The target was a bacterial type II toxin-antitoxin system mRNA interferase toxin of the RelE/StbE family.

Target sequence: MSRPVPVYHRNFEKQLAKLPQKQRDKAIDAIEEFVSNPLRPSLRVHALKGKWSGYISISAGGDLRLHFKPVNGNKILFVAVGTHAQLYR

Starting nanobody, numbered sequentially along the chain: QVQLVESGGGLVQPGGSLRLSCAASGFNIEDARMIWVRQAPGKGPEWIAYINLGLAVNRDDSTKGRFTISRDNAKNTLYLQMTSLKPEDTALYYCARRRPYSEDYDYRGPGTQVTVSS

Structure prediction before any mutation:
Amino acid sequence: MSRPVPVYHRNFEKQLAKLPQKQRDKAIDAIEEFVSNPLRPSLRVHALKGKWSGYISISAGGDLRLHFKPVNGNKILFVAVGTHAQLYR
Amino acid sequence: QVQLVESGGGLVQPGGSLRLSCAASGFNIEDARMIWVRQAPGKGPEWIAYINLGLAVNRDDSTKGRFTISRDNAKNTLYLQMTSLKPEDTALYYCARRRPYSEDYDYRGPGTQVTVSS
Repeated sequence: MSRPVPVYHRNFEKQLAKLPQKQRDKAIDAIEEFVSNPLRPSLRVHALKGKWSGYISISAGGDLRLHFKPVNGNKILFVAVGTHAQLYR
Repeated sequence: QVQLVESGGGLVQPGGSLRLSCAASGFNIEDARMIWVRQAPGKGPEWIAYINLGLAVNRDDSTKGRFTISRDNAKNTLYLQMTSLKPEDTALYYCARRRPYSEDYDYRGPGTQVTVSS
């Protein structure tokens, strides 16, 4: 069974580094959980529309979201992390 | 069997640098969440930084910018690069493997002592 392989856009890394410590932990936990079990309901996995068309969202709890898109192979490219307000500005 | 062995500690003057190593066997560190923890006498354990899925996260504001976690997957070794050391950094430093989705660790090493003194 192939598991997704996360890779990270520079923008994602910059946004992650700016988060408060607890949110950084939750974001990384969400990636780990998605890689292990992408169907877990608490992740609230869904395709995005509008400005984020072609991307997928996962929840890291509360208002914290991660946006990624599938790329070649089993790779998934994480491009952004933040609260809803931060991501839709 | 899983084993973690730290090295690189010692006596260093304030302002100095050290690189701690944690050699892992019995598993691939690439597949695990690895953490550095320190414990000074009479204090509880203090999480410094962890690395998971290729992402390094500093957990301790007092060492942010001074301590850097990294790993070498080919050598199956975790590192903690320490710079601008202060007497307050004196502690036993150990590495641990974190159990997924838990605050528990299933394995830790015996630790390596870092003493910062003039």

All structures and binding effects here were predicted rather than measured, so experiments might show otherwise.

Round 1 made the edit Tyr101Arg in the binder's CDR3, and the variant was predicted to bind better. Tyr101 had rested against target Glu32, Glu33 and Ser36, hydrogen bonding to Ser36 and the Glu32 backbone. Arg101 gave these up and sat near the target's like-charged Arg40. Binder Asn52 gained contact with target Ile28, while binder Val57, Asn58 and Arg59 lost contacts. These changes did not explain the gain, though a positive charge may have suited the acidic helix nearby. This variant became the template.

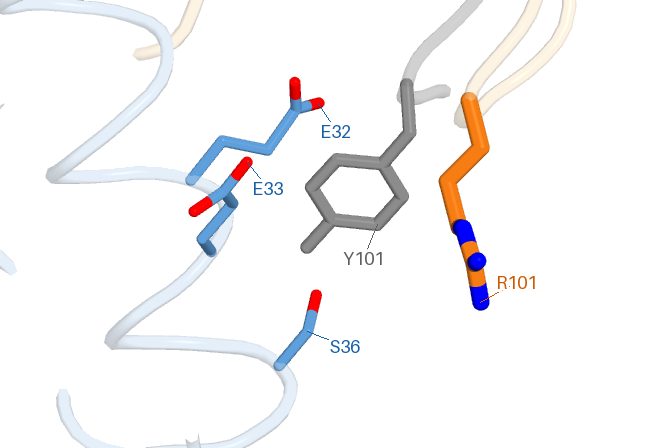
Tyr101Arg, with the old side chain in gray, the new one in orange, and target Glu32, Glu33 and Ser36 in blue. Each close-up shows one of several predicted models, with close polar atoms joined by dashes; the text counts only contacts that most of the models share.

Round 2 paired Leu53Val with Val57Tyr in CDR2, and the calculation strongly disfavored the result. Leu53 had packed against target Pro6, Ile31 and Glu32 and made a backbone hydrogen bond to Tyr8, while Val57 had only grazed the target. The variant could not be placed reliably, and neither edit could be singled out.

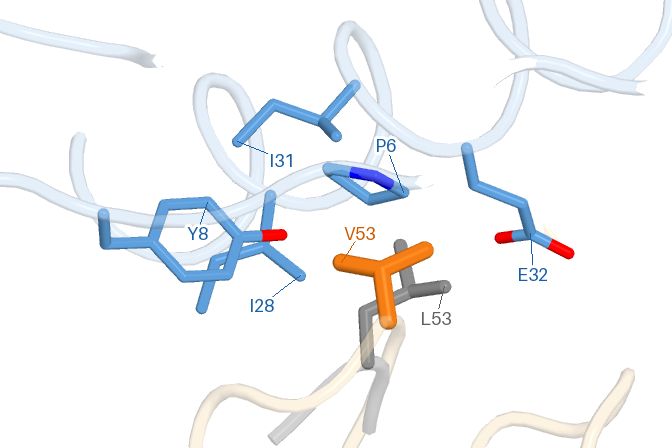
Leu53Val beside target Pro6, Tyr8, Ile28, Ile31 and Glu32.

In round 3, Leu53Tyr alone was predicted to bind far more weakly. No dependable binding arrangement emerged, so there were no new contacts to inspect. A long, rigid side chain with a polar tip may have fitted poorly where leucine had met target Pro6 and Ile31. The template kept Leu53.

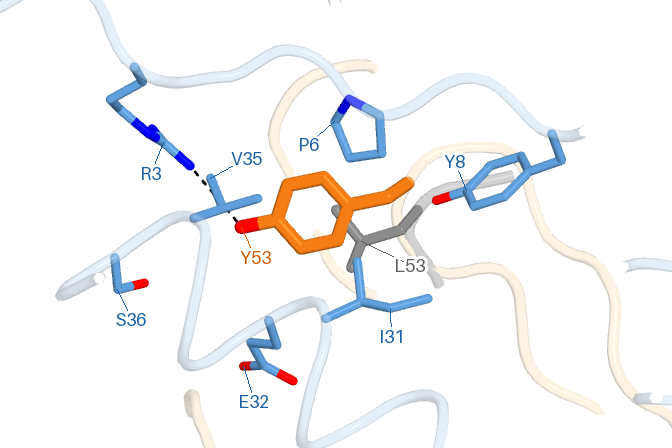
Leu53Tyr with target Arg3, Pro6, Tyr8, Ile31, Glu32, Val35 and Ser36.

Round 4 tried Asn52Ser in CDR2, an edit predicted to be helpful. In the template, Asn52 had leaned on target Ile28, whereas serine hydrogen bonded to target Glu32. Binder Asp31 also gained a salt bridge to target Arg3. The small hydroxyl side chain plausibly reached the Glu32 carboxylate without crowding the helix. Ser52 was carried forward.

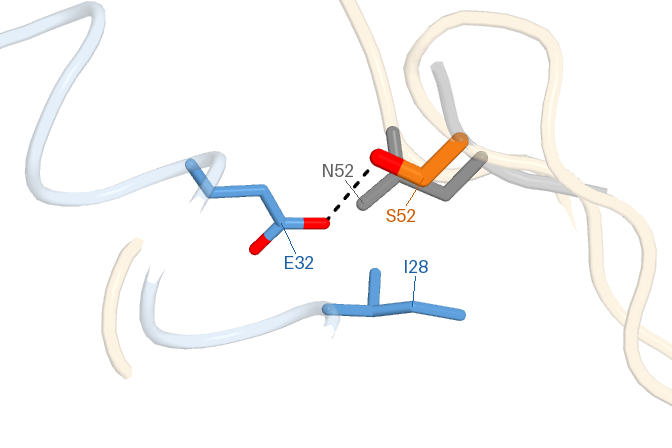
Asn52Ser next to target Ile28 and Glu32.

Ser52Thr and Arg101Leu came together in round 5, and the variant was predicted to bind worse. Thr52 kept the hydrogen bond to target Glu32 and added packing there. Leu101 avoided the like-charge approach to target Arg40 but laid a nonpolar group against acidic Asp29 and Glu33. Elsewhere, binder Arg59 and Pro100 gained packing, while binder Trp47 left target Gln21 and binder Asp60 lost a salt bridge to target Arg24. Either edit could have been responsible, and neither was kept.

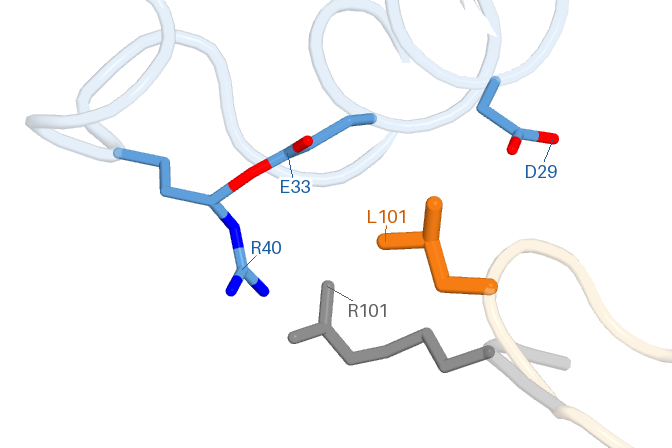
Arg101Leu with target Asp29, Glu33 and Arg40.

Round 6 combined Asp31Trp in CDR1 with Val57Ile in CDR2, giving a design predicted to bind more tightly. Trp31 exchanged the salt bridge to target Arg3 for packing against Arg3 and Val35. Val57 had only brushed target Arg24, Asp25 and Ile28, but the longer isoleucine settled onto Arg24 and Ile28. Both edits probably buried more nonpolar surface, although this round could not divide the credit. Both entered the template.

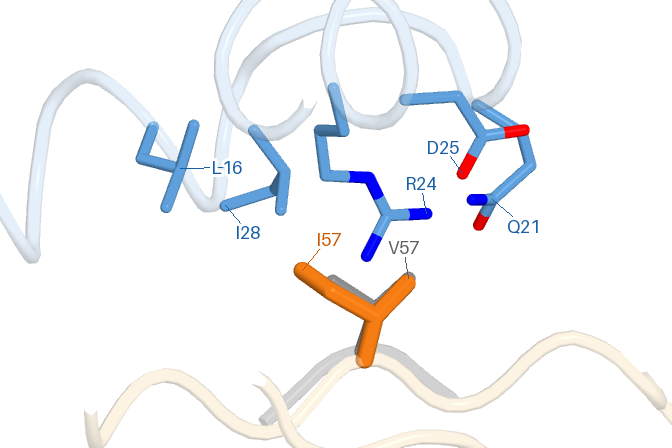
Val57Ile among target Leu16, Gln21, Arg24, Asp25 and Ile28.

Round 7 introduced Ile29Val in CDR1 together with Ser52Arg, leaving the design much less likely to bind, by the model. Binder position 29 had no lasting contact with the target before or after. Arg52 replaced serine's hydrogen bond with salt bridges to target Asp29 and Glu32 and lay against Ile28 and Asp29. However, binder Tyr50 and Ile57 came off target Ile28, and binder Leu53 came off target Pro6. The long side chain seemed to gain its contacts at its neighbors' expense.

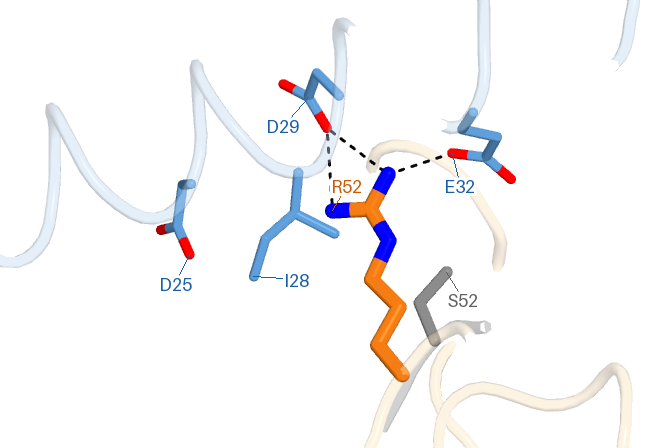
Ser52Arg facing target Asp25, Ile28, Asp29 and Glu32.

In round 8, Arg33Tyr in CDR1 accompanied Ser52Arg, and the pair was predicted to be very harmful. Arg33 had formed salt bridges with target Asp29 and Glu32, while Tyr33 found no stable partner. Arg52 took over those acids, but binder Trp31 lost target Val35 and binder Leu53 lost target Pro6. Supplying the charge from another position apparently could not replace the template's arrangement.

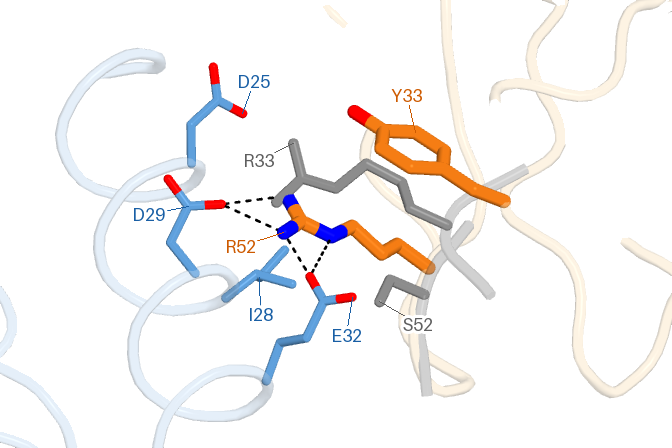
Ser52Arg and Arg33Tyr with target Asp25, Ile28, Asp29 and Glu32.

The round 9 variant, carrying Leu55Ile and Ile57Tyr in CDR2, was predicted to bind far worse. Leu55 had nestled among target Tyr8, Phe12, Leu16 and Ile28, and isoleucine kept all of these but Phe12. Tyr57 stayed against target Arg24 but lost Ile28. Poorer coverage of this hydrophobic patch was a likely cause, with each edit's share unresolved.

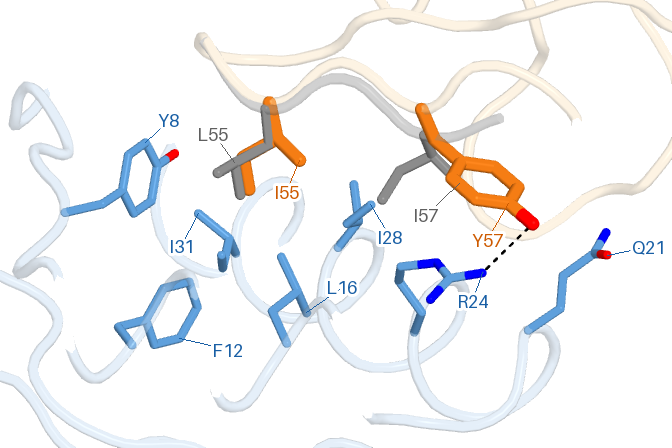
Leu55Ile and Ile57Tyr with target Tyr8, Phe12, Leu16, Gln21, Arg24, Ile28 and Ile31.

Round 10 tested Arg59Lys in CDR2, which was predicted to be harmless, leaving binding about the same. Lysine preserved the salt bridge to target Asp25 and dropped arginine's packing against Gln21. This suggested that the charge mattered more than the extra contact. The template retained Arg59.

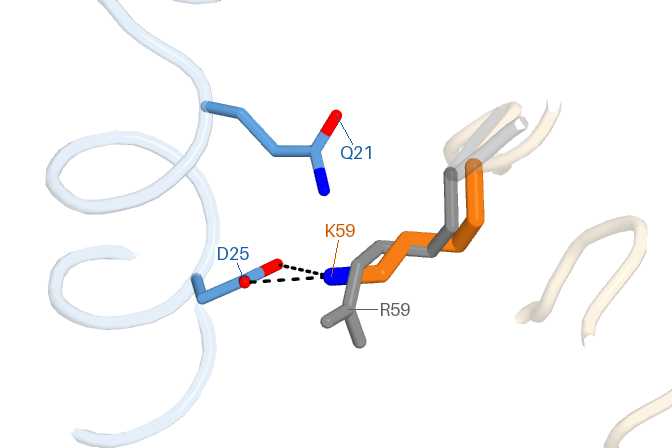
Arg59Lys beside target Gln21 and Asp25.

With Ile57His in round 11, the binder was predicted to bind much more weakly. Histidine still lay against target Arg24 and added a hydrogen bond to it, but isoleucine's contact with target Ile28 disappeared. The polar ring seemed a poor substitute for an aliphatic group against that nonpolar side chain.

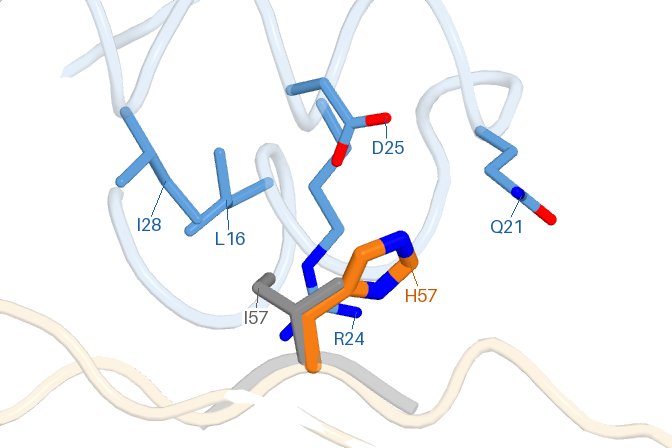
Ile57His among target Leu16, Gln21, Arg24, Asp25 and Ile28.

Leu55Gly, in round 12, was heavily disfavored by the calculation. It removed the side chain that had contacted target Tyr8, Phe12, Leu16 and Ile28, and the model found no trustworthy placement for the binder. Glycine probably left the hydrophobic patch unfilled and may also have loosened CDR2.

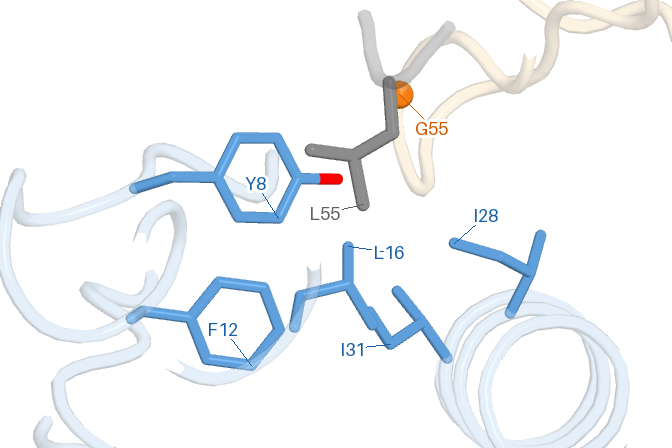
Leu55Gly laid onto the template's pose, with target Tyr8, Phe12, Leu16, Ile28 and Ile31.

Round 13 made the edit Ser52Met, and predicted binding was far worse. Methionine pressed against target Ile28 and Glu32 without serine's hydrogen bond. Binder Leu53 shifted its packing from target Glu32 to Val35, and binder Leu55 lost target Phe12. As with arginine, a long side chain here appeared to disturb the surrounding fit.

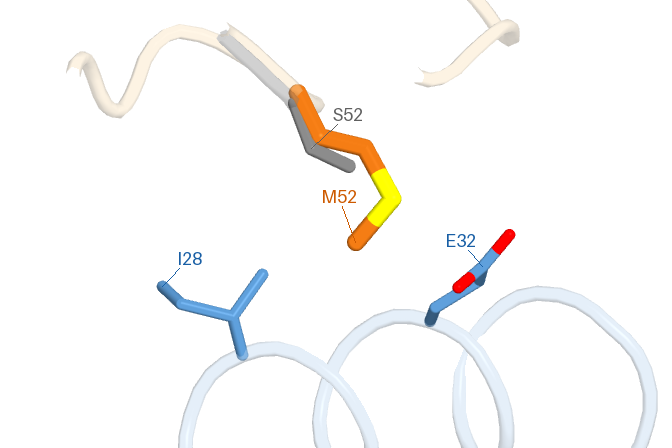
Ser52Met next to target Ile28 and Glu32.

Round 14 joined Arg33Glu with Tyr50Trp in CDR2, and by the model this design was far less likely to bind. Arg33 had paired with target Asp29 and Glu32, while Tyr50 had hydrogen bonded to target Asp25 and packed against Asp25 and Ile28. The variant's position on the target was uncertain. Glutamate would be expected to repel those acids, and tryptophan lacked tyrosine's hydroxyl, but the effects were not separated.

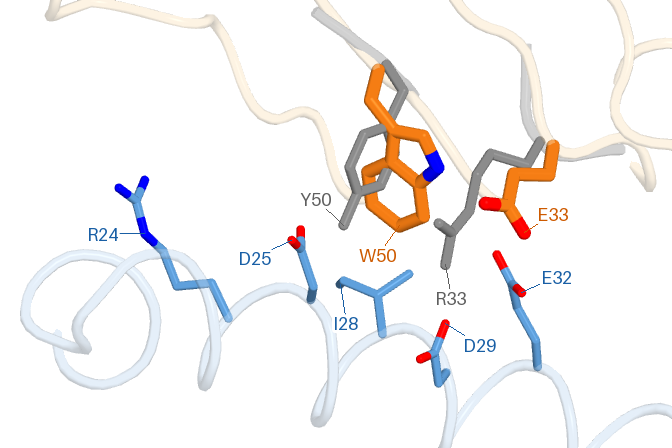
Tyr50Trp and Arg33Glu laid onto the template's pose, with target Arg24, Asp25, Ile28, Asp29 and Glu32.

In round 15, Trp31Val was predicted to bind worse. Tryptophan had spanned target Arg3 and Val35, whereas valine made no persistent contact. Being nonpolar was apparently not enough without the reach of the indole ring. Trp31 stayed in the template.

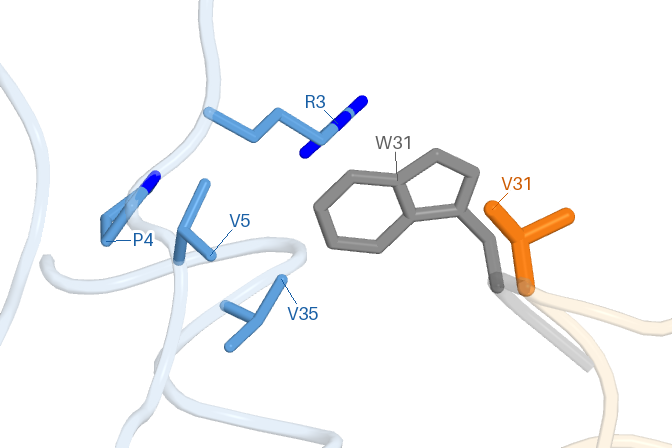
Trp31Val with target Arg3, Pro4, Val5 and Val35.

Round 16 tried Leu55Tyr, which was predicted to be very harmful. Tyrosine retained leucine's contacts with target Tyr8, Leu16 and Ile28 but touched Glu13 in place of Phe12, and binder Leu53 picked up target Val35. The larger, more polar side chain may have been unable to sit in the patch as leucine had.

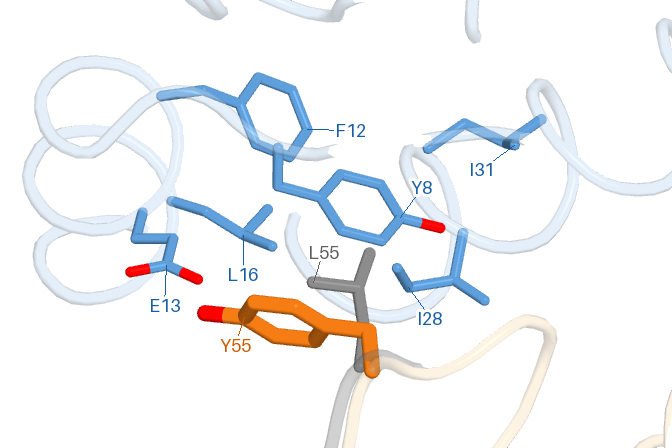
Leu55Tyr among target Tyr8, Phe12, Glu13, Leu16, Ile28 and Ile31.

The Leu53Phe variant of round 17 was predicted to bind more weakly. Phenylalanine kept the backbone hydrogen bond to target Tyr8 and the packing against Pro6 and Glu32, but traded Ile31 for Val35. Binder Ile57 also lost target Ile28. The penalty was milder than tyrosine's had been on an earlier template, hinting that both the ring and the hydroxyl carried a cost.

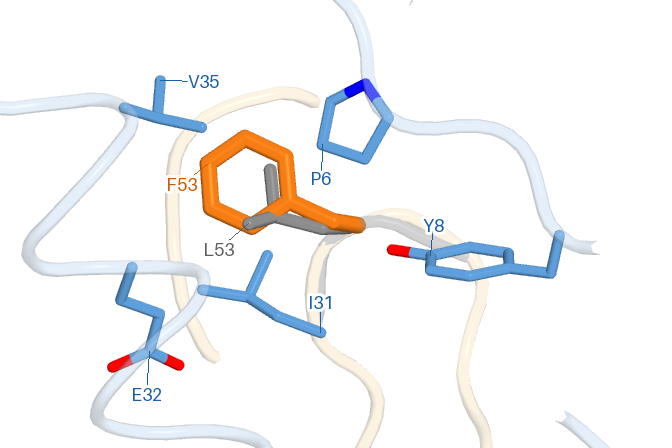
Leu53Phe beside target Pro6, Tyr8, Ile31, Glu32 and Val35.

Round 18 combined Leu55Phe and Ile57Tyr, a pair that the calculation strongly disfavored. The template's aliphatic side chains had together covered target Tyr8, Phe12, Leu16, Arg24 and Ile28. With aromatic rings in their place, no reliable complex was obtained. Crowding was plausible, but there were no contacts to confirm it.

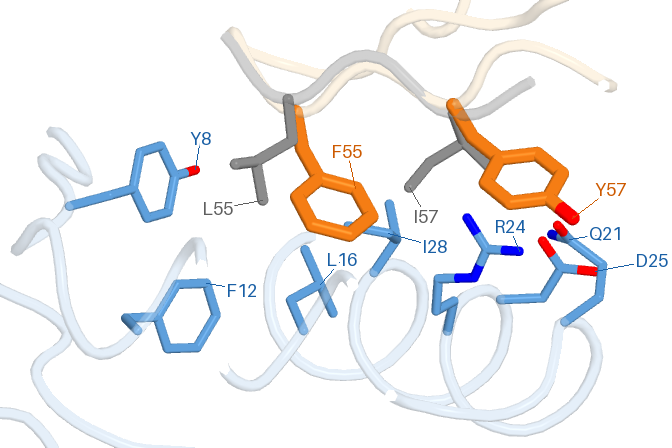
Leu55Phe and Ile57Tyr laid onto the template's pose, with target Tyr8, Phe12, Leu16, Gln21, Arg24, Asp25 and Ile28.

Round 19 brought in Leu53His and Arg59Thr, and the design was predicted to bind worse. His53 preserved leucine's contacts and added target Val35, though it set a polar ring against largely nonpolar surface. Thr59 lost the salt bridge to target Asp25 and only skimmed Gln21, while binder Ile57 slipped off target Ile28. Either edit could have contributed, and the template was unchanged.

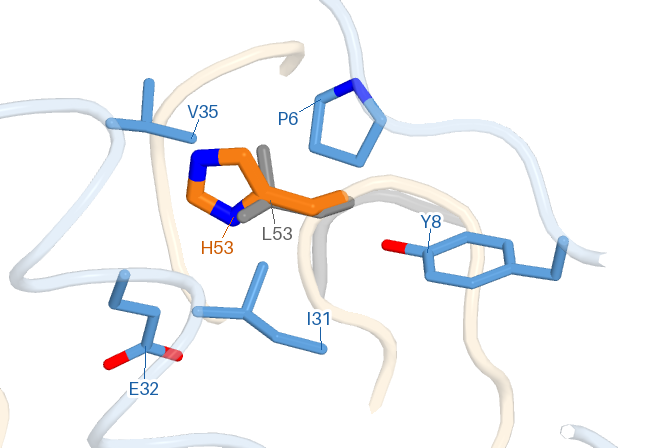
Leu53His beside target Pro6, Tyr8, Ile31, Glu32 and Val35.

The best design overall was the template from round 6, carrying Asp31Trp, Asn52Ser, Val57Ile and Tyr101Arg. It was predicted to bind far better than the start, with a confidently modelled interface.

Final sequence: QVQLVESGGGLVQPGGSLRLSCAASGFNIEWARMIWVRQAPGKGPEWIAYISLGLAINRDDSTKGRFTISRDNAKNTLYLQMTSLKPEDTALYYCARRRPRSEDYDYRGPGTQVTVSS

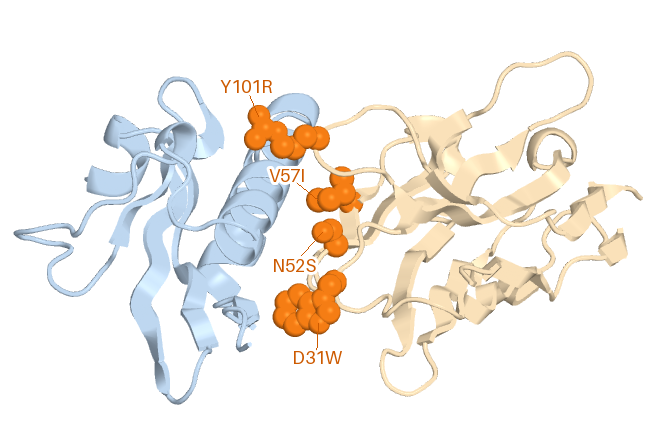
The whole final complex, with the target in pale blue, the binder in pale orange and the side chains that differ from the start as orange spheres.

Against this target, the predictions favored an aliphatic core in CDR2: Leu53 on target Pro6 and Ile31, Leu55 among target Tyr8, Phe12, Leu16 and Ile28, and Ile57 on target Arg24 and Ile28. They also favored a small hydrogen-bonding serine at binder position 52, facing target Glu32, and a broad tryptophan at position 31, reaching target Arg3 and Val35.

Around that core, the favored design met the acidic helix with positive and polar groups. Binder Arg33 paired with target Asp29 and Glu32, and binder Tyr50 hydrogen bonded to target Asp25, although neither was edited alone. Arginine or lysine at binder position 59 served Asp25 about equally. In the final model, binder Arg101 formed a salt bridge to target Glu33 despite remaining near Arg40.

The predictions argued against long side chains at binder position 52, aromatic rings at 53, 55 or 57, shrinking 31 or 55, and, on the evidence of paired edits only, removing the positive charges at 33, 59 or 101. New salt bridges or hydrogen bonds were not favored when they came with a loss of the core's hydrophobic packing.